Recognition of an EVE domain-containing protein by a helical minibinder

The target is an EVE domain-containing protein from a Planctomycetota bacterium. Its site comprises a helix bearing both charged and nonpolar side chains, together with a strand and nearby loops.

Target sequence: MAEKNHWLFKQEPESFGWKHLVADGSTWWDGVENALACKHLQAIRPHDLIFLYHTGKEKAVVGEMRALSGPAVPPKALAGSKPTVEVAPIRLLPRPVSLAEIKADPLLAGWDLVRLPRLSVLPVSPEQWNRIWELANSNG

Starting sequence of the 71-residue binder: QSELDREFERMRAAFLDSFDNLHEGYLQTAADNPGDTDYYDYYRREFNRLSERWLRVRAEYRERRERERRQ

The predicted pose of the binder on its target:
């Protein structure tokens, strides 16, 4: 009876990506400005699972993170900083799952990742979550 | 910054360099072998091994730093 939710966070990897997250052990997911993305952040609970999607040239889901916290203001954040969540890496996917593959997949084509390309924090349904793992474990 | 913190910073930089080198090897292998997935397990294991080693280094740093604060 786990009530974990699943999410996806987008990040440009040259500024901060999977390797930096591993190097730091965890990070507070700051810099989210979009109102819908912020609403999604406020719904995240400790132990929720999160895909990391690298934007830019990579355009792929690369790894799995977990929420260490619910929404909170980061320690030593500037006055007036918005609540966000702290995340830690779990594992890389067996291979990246590209945006091109996702767009071509009938189970994923209606997902907000495809429909709302500028949304940087979004929910992932159980069916979508499982389908990404299936793709990651298969030939691309 | 303490000597321990400087040592950790050097190790962090070395980890990032190692990650980049492994990633470049992955990209080259992928470019050389279009449509082939036989190398995926090798690179997945190598990335995991590198990351697990780093997380252990990081945990040891936190423990040593905590001991220094208590003294």
């Amino acid at each position: 009876m786990a009530e974990k939710n699943h999410w996806l966070f987008k990040q440009e990897p040259e500024s901060f990506g999977w390797k930096h997250l591993v190097a730091d052990g965890s990070t507070w997911w700051d810099g989210v400005e979009n109102a819908l993305a912020c609403k999604h952040l406020q719904a995240i609970r400790p132990h929720d699972l999160i895909f990391l999607y690298h934007t830019g040239k990579e355009k792929a889901v690369v790894g799995e993170m977990r929420a260490l916290s619910g929404p909170a203001v980061p320690p030593k954040a500037l006055a007036g900083s918005k609540p966000t969540v702290e995340v830690a890496p779990i594992r890389l996917l067996p291979r990246p799952v590209s945006l091109a593959e996702i767009k071509a997949d009938p189970l994923l084509a209606g997902w907000d990742l495809v429909r709302l390309p500028r949304l940087s924090v979004l929910p992932v349904s159980p069916e979508q979550w499982n389908r990404i793992w299936e793709l990651a474990n298969s030939n691309g | 910054q303490s000597e321990l913190d400087r040592e950790f910073e050097r190790m962090r930089a070395a980890f990032l360099d190692s990650f980049d080198n492994l990633h470049e090897g992955y990209l080259q292998t992928a470019a050389d072998n279009p449509g082939d997935t036989d190398y995926y397990d090798y690179y997945r294991r190598e990335f995991n091994r590198l990351s697990e080693r780093w997380l252990r280094v990081r945990a040891e740093y936190r423990e040593r730093r905590e001991r220094e604060r208590r003294q």

On the binder's first helix, Phe15, Leu16 and Phe19 lie against the target helix, flanked by salt bridges from Arg12 to target Asp24 and from Asp20 to target Lys19. Trp54 and Arg58, on the second helix, hydrogen-bond to the target helix's backbone. Binder Thr37, Tyr40 and Phe47 meet target Asn139, Arg95 and Leu92, respectively.

All structures and binding effects described here are computed, and none has been tested experimentally. Replacements are always in the binder, and each mutant is made from and compared with the parent sequence, the best design up to that point.

1. The Arg12Ile, Tyr26Ile mutant is predicted to be a much weaker binder than the parent sequence. In the parent's first helix, Arg12 rests on target Ala23 and pairs with Asp24, while Tyr26 only grazes target Pro96. The mutant cannot be placed reliably on the target. Isoleucine's inability to form the salt bridge is a plausible cause, although the two replacements are not separated.

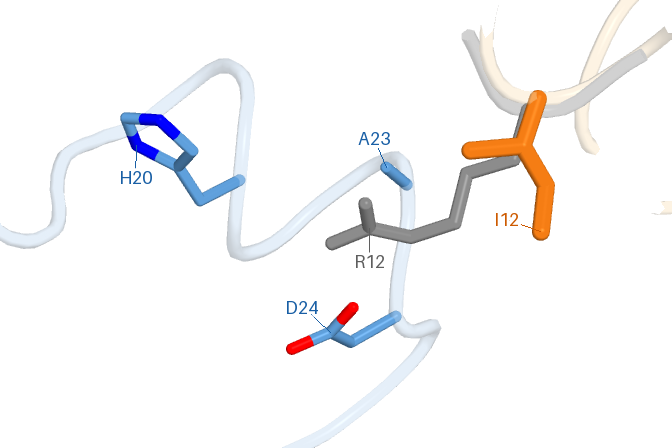
Arg12Ile, with the old side chain in gray, the new one in orange, and target His20, Ala23 and Asp24 in blue. The close-ups each come from a single predicted structure, whose polar contacts are dashed; the text goes by what most predictions agree on, which may be fewer bonds.

2. After Arg12Lys and Asp20Trp, the modelled interface is far less stable, and no dependable binding geometry emerges. Lysine keeps the charge that complements target Asp24, but has less reach than arginine. Tryptophan puts a bulky neutral ring where a carboxylate pairs with target Lys19. Disturbing either salt bridge could account for the loss.

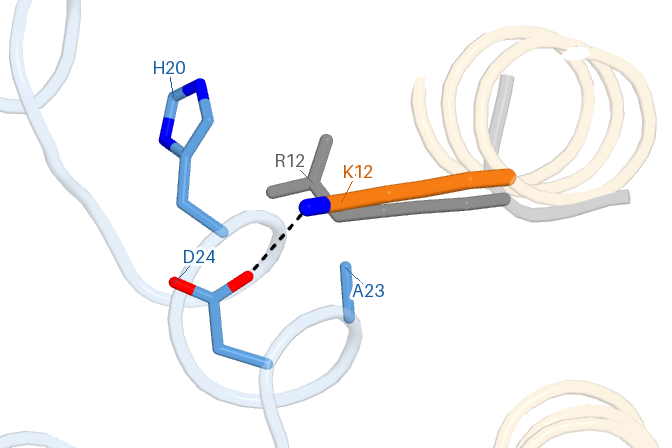
Arg12Lys beside target His20, Ala23 and Asp24.

3. The computed effect of Leu16Arg with Arg58Gly is greatly reduced target engagement. In the parent, Leu16 lies against target Lys19 and His20, and Arg58 hydrogen-bonds to the backbone of target Asp24. The mutant's contacts are uncertain, but a positive charge beside the lysine and the missing side chain at position 58 may each be costly.

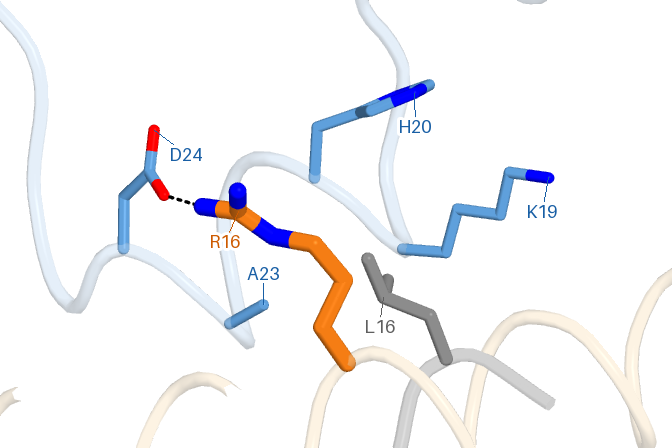
Leu16Arg with target Lys19, His20, Ala23 and Asp24.

4. For the Ala14Gly, His23Glu mutant, predicted binding is stronger than that of the parent sequence. Neither first-helix position has a persistent target contact beforehand. Gly14 gains none, and Glu23 lies near target Glu58, where like charges would ordinarily repel. The contacts do not explain the gain. Both replacements enter the parent sequence.

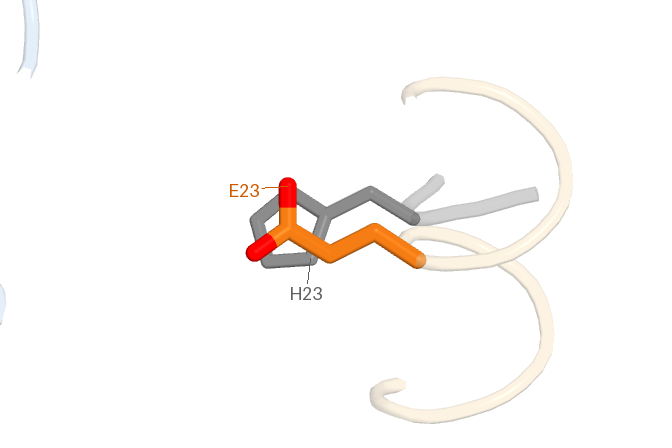
His23Glu, with no target residue near enough to draw.

5. Phe47Trp is expected to leave the binder holding the target less tightly. Either ring rests on target Leu92 from the second helix, so the larger indole finds no new partner. Phenylalanine may simply fit this nonpolar patch better.

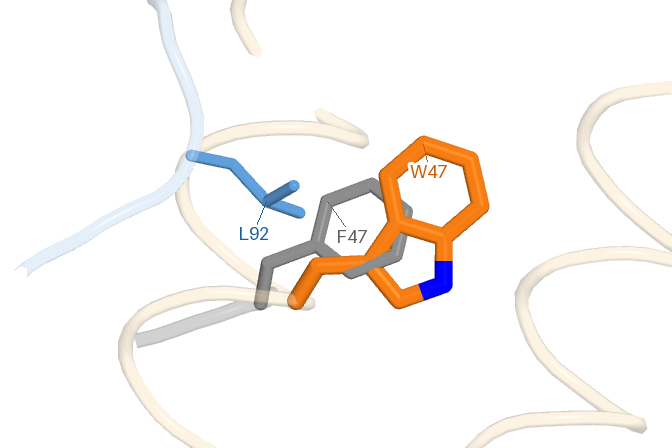
Phe47Trp beside target Leu92.

6. Phe15Leu is predicted to lower affinity sharply. The parent's ring covers target Val22 and Ala23, whereas the mutant has no well-defined bound position. Leucine is also hydrophobic, which suggests that these small target side chains call for the broad, flat face of phenylalanine.

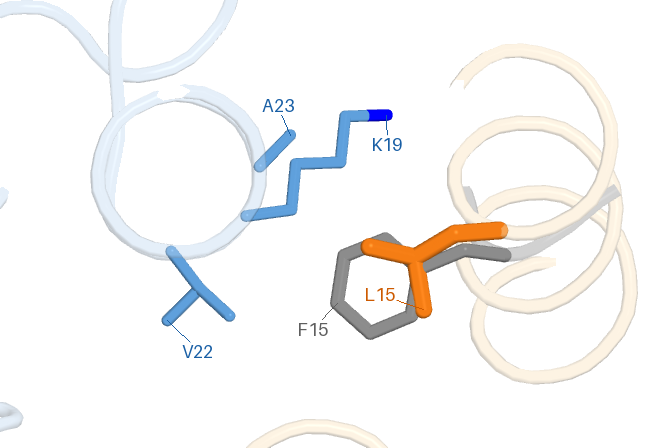
Phe15Leu with target Lys19, Val22 and Ala23.

7. Built from the parent sequence, the Leu16Ile, Phe47Lys mutant is modelled as much the weaker binder. In the current parent, Leu16 touches target Lys19 and Ala23, and Phe47 touches target Leu92; the mutant's placement is unresolved. Isoleucine branches close to the backbone and may fit poorly, while lysine brings charge to a nonpolar contact. Either could be responsible.

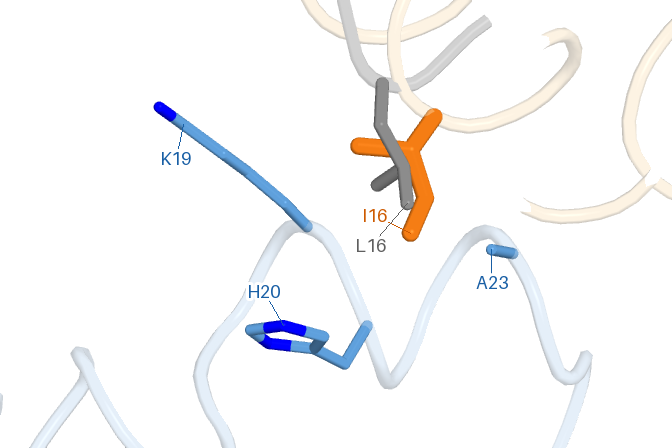
Leu16Ile with target Lys19, His20 and Ala23.

8. With Phe15Met and Gly35Ser, the interface is predicted to be far less stable, and no trustworthy arrangement of the complex results. Gly35 is a loop residue without lasting target contact, so suspicion falls on removing the ring from target Val22 and Ala23. That reading agrees with Phe15Leu, though serine may also alter the loop.

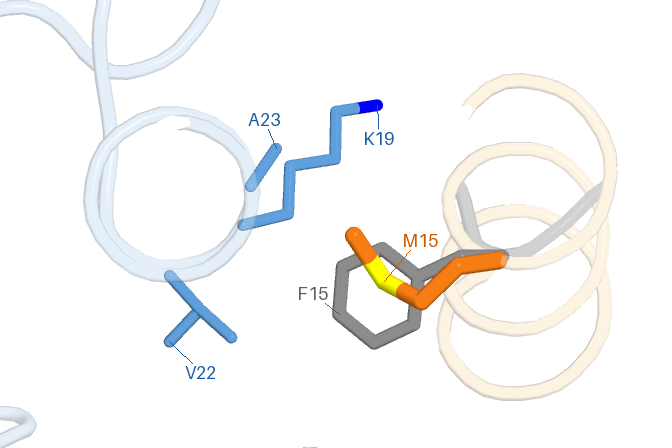
Phe15Met with target Lys19, Val22 and Ala23.

9. Asp17Asn gives computed target engagement comparable to that of the parent sequence. Although it adjoins Leu16 on the first helix, this position makes no sustained target contact as acid or amide, so its charge appears to matter little. The parent keeps Asp17.

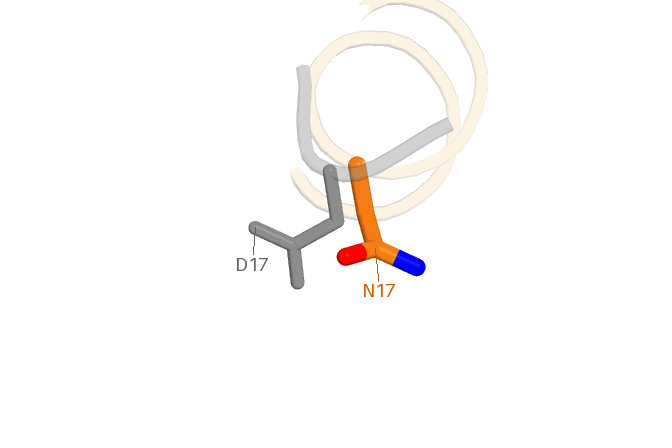
Asp17Asn, with no target residue within drawing distance.

10. The Asp36Glu mutant has predicted binding on par with that of the parent sequence. The replacement lengthens a loop side chain while preserving its charge, and neither form consistently reaches the target. It is not carried forward.

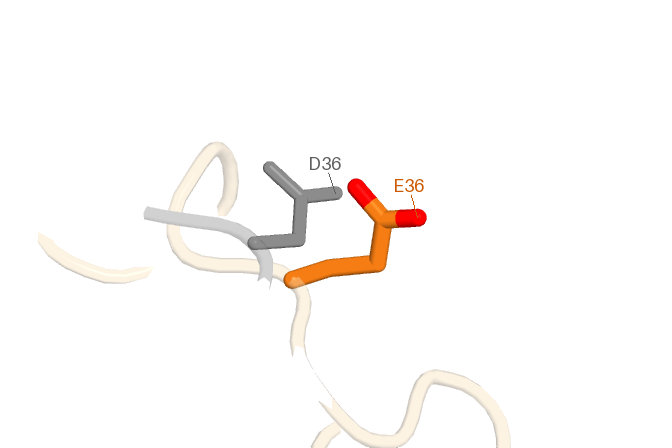
Asp36Glu, with no target residue close enough to show.

11. Arg44Leu is expected to make the binder hold the target much more tightly. Both side chains lie against target Pro94 from the second helix, but leucine offers the proline ring a compact, uncharged surface, which probably costs less to remove from water. Elsewhere, binder Leu16 regains contact with target His20. Leu44 joins the parent sequence.

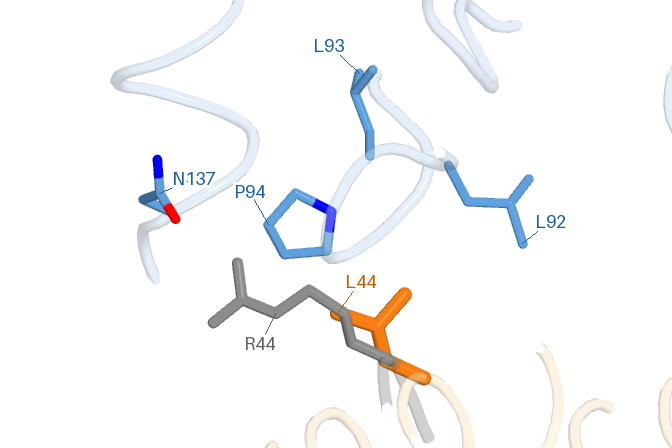
Arg44Leu with target Leu92, Leu93, Pro94 and Asn137.

12. Phe19Leu with Asp20Ser is classed as affinity-lowering in the prediction. Leu19 keeps contact with target Lys19 but loses target Trp18, and Ser20 offers that lysine a hydrogen bond in place of a salt bridge. Binder Glu23 now pairs with the lysine, while Tyr40 and Leu44 reach target Pro96 and Leu92. These gains apparently fail to offset the losses, which include the packing of Thr37 against target Asn139 and of Arg58 against target Asp24.

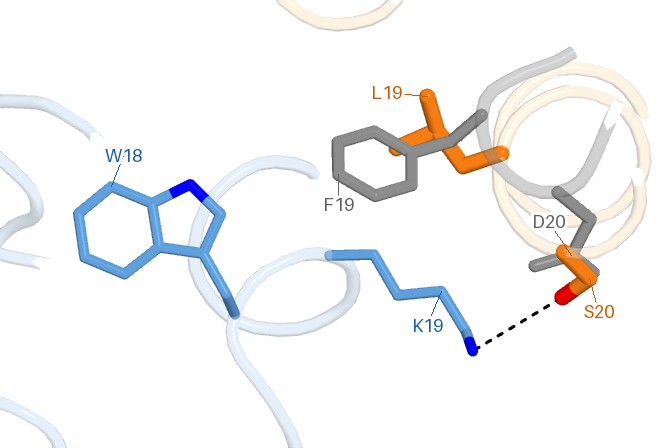
Phe19Leu and Asp20Ser with target Trp18 and Lys19.

13. The Leu16Thr, Leu55Met mutant is computed to be a far weaker binder than the parent sequence, with no reliable bound orientation. The parent's Leu16 spans target Lys19, His20 and Ala23, whereas Leu55, on the second helix, merely brushes target Val22. The smaller, polar threonine is therefore the likelier cause, though it is not tested alone.

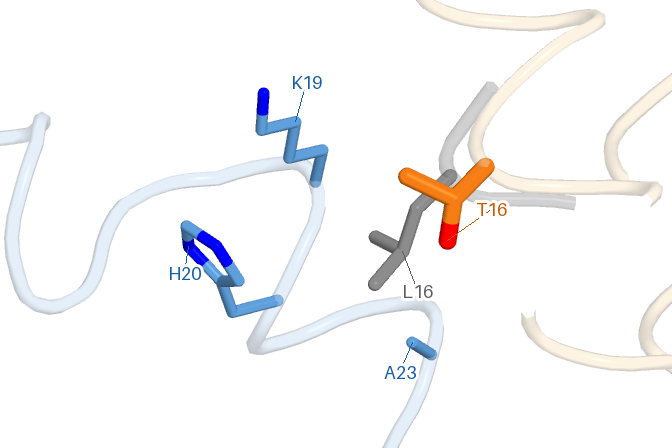
Leu16Thr laid onto the parent's pose, with target Lys19, His20 and Ala23.

14. After Glu9Gly and Arg45Ala, the modelled interface is more stable. These replacements remove a charged side chain from each helix, but neither position steadily touches the target before or after, leaving the improvement unexplained. Both pass into the parent sequence.

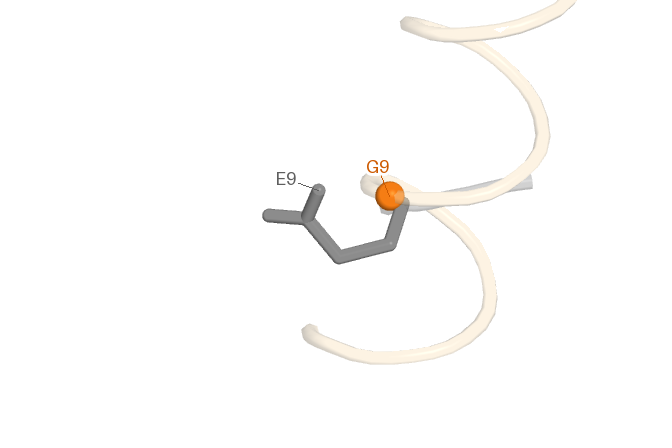
Glu9Gly, with no target residue near enough to draw.

15. The predicted effect of Thr37Pro with Ser51Ala is a large reduction in target engagement. In the parent, Thr37 meets target Asn139 from the loop, and Ser51 on the second helix lightly touches target Val22. The mutant's contacts cannot be assigned. Proline may restrict the loop unfavorably, or the serine hydroxyl may matter.

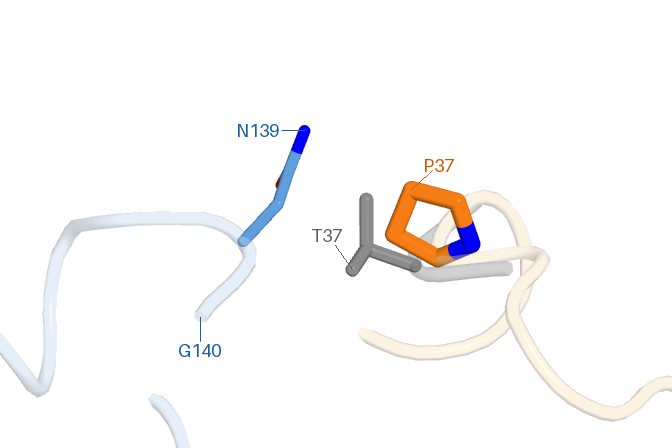
Thr37Pro beside target Asn139 and Gly140.

16. For Tyr40Phe, computed binding is much weaker than that of the parent sequence. Tyrosine lies against target Arg95; phenylalanine also touches target Pro94 and Asn139, and binder Asp36 gains a backbone hydrogen bond to that asparagine. Farther along the second helix, however, Trp54 loses its hydrogen bond to the backbone of target Val22. Removing the hydroxyl may thus shift the binder at the expense of a distant contact.

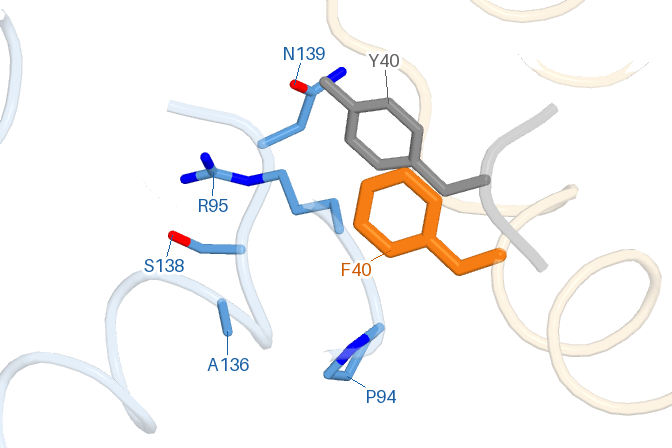
Tyr40Phe with target residues including Pro94, Arg95 and Asn139.

17. Glu23Arg with Leu44Phe is expected to leave the binder much less tightly bound. Arg23 removes the like charge near target Glu58 but finds no steady partner. Phe44 extends beyond target Pro94 to Leu92, Arg95 and Pro96. Binder Asn48 hydrogen-bonds to the backbone of target Leu92, and Ser51 engages target Trp18 and Val22. Yet Leu16 loses target His20, and Thr37 loses target Asn139. The larger ring may displace the binder, but neither replacement is isolated.

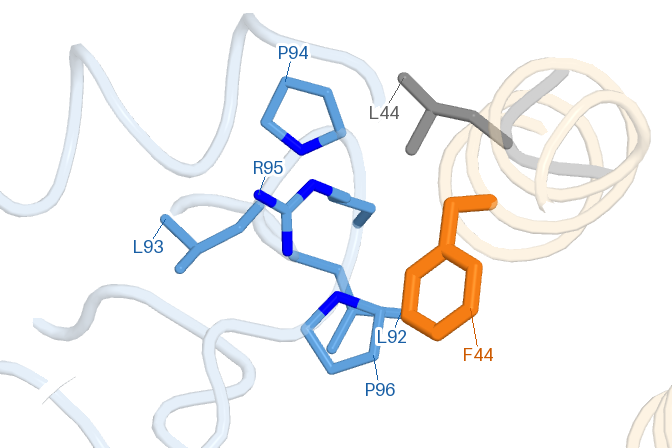
Leu44Phe with target Leu92, Leu93, Pro94, Arg95 and Pro96.

The best design overall is mutant 14, which carries Glu9Gly, Ala14Gly, His23Glu, Arg44Leu and Arg45Ala. Its interface is modelled with confidence, and it is predicted to bind far better than the starting design.

Final sequence: QSELDREFGRMRAGFLDSFDNLEEGYLQTAADNPGDTDYYDYYLAEFNRLSERWLRVRAEYRERRERERRQ

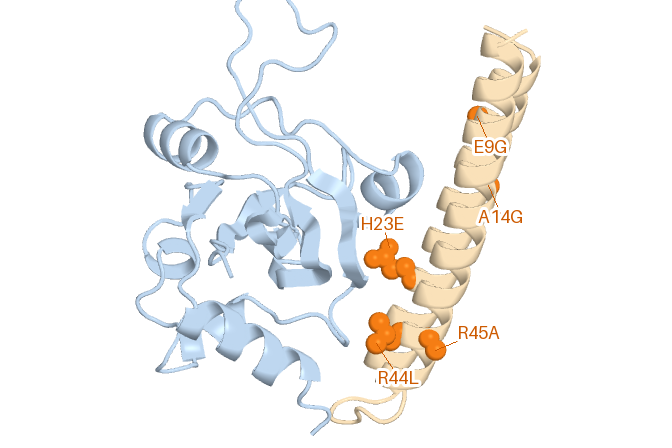
The whole final complex, with the target in pale blue, the binder in pale orange, and side chains that differ from the start as orange spheres.

Against the target helix, the predictions favor a nonpolar center with complementary charges at its edges. Binder Phe15 over target Val22 and Ala23 has the clearest support. Leu16, Phe19, Arg58 and the salt bridges from Arg12 to target Asp24 and Asp20 to target Lys19 also appear worth keeping, although that evidence comes from paired replacements. Trp54, never replaced, supplies both packing and hydrogen bonds to the target backbone.

Along the target's strand and loops, the predictions favor leucine at binder position 44 against Pro94, phenylalanine at 47 against Leu92, tyrosine at 40 against Arg95 and, less certainly, threonine at 37 against Asn139. They argue against removing the ring at 15, enlarging the ring at 47 or dropping the hydroxyl at 40. Nor do they reward contacts for their own sake: a side chain that touches more of this target can accompany lost interactions elsewhere and weaker predicted binding.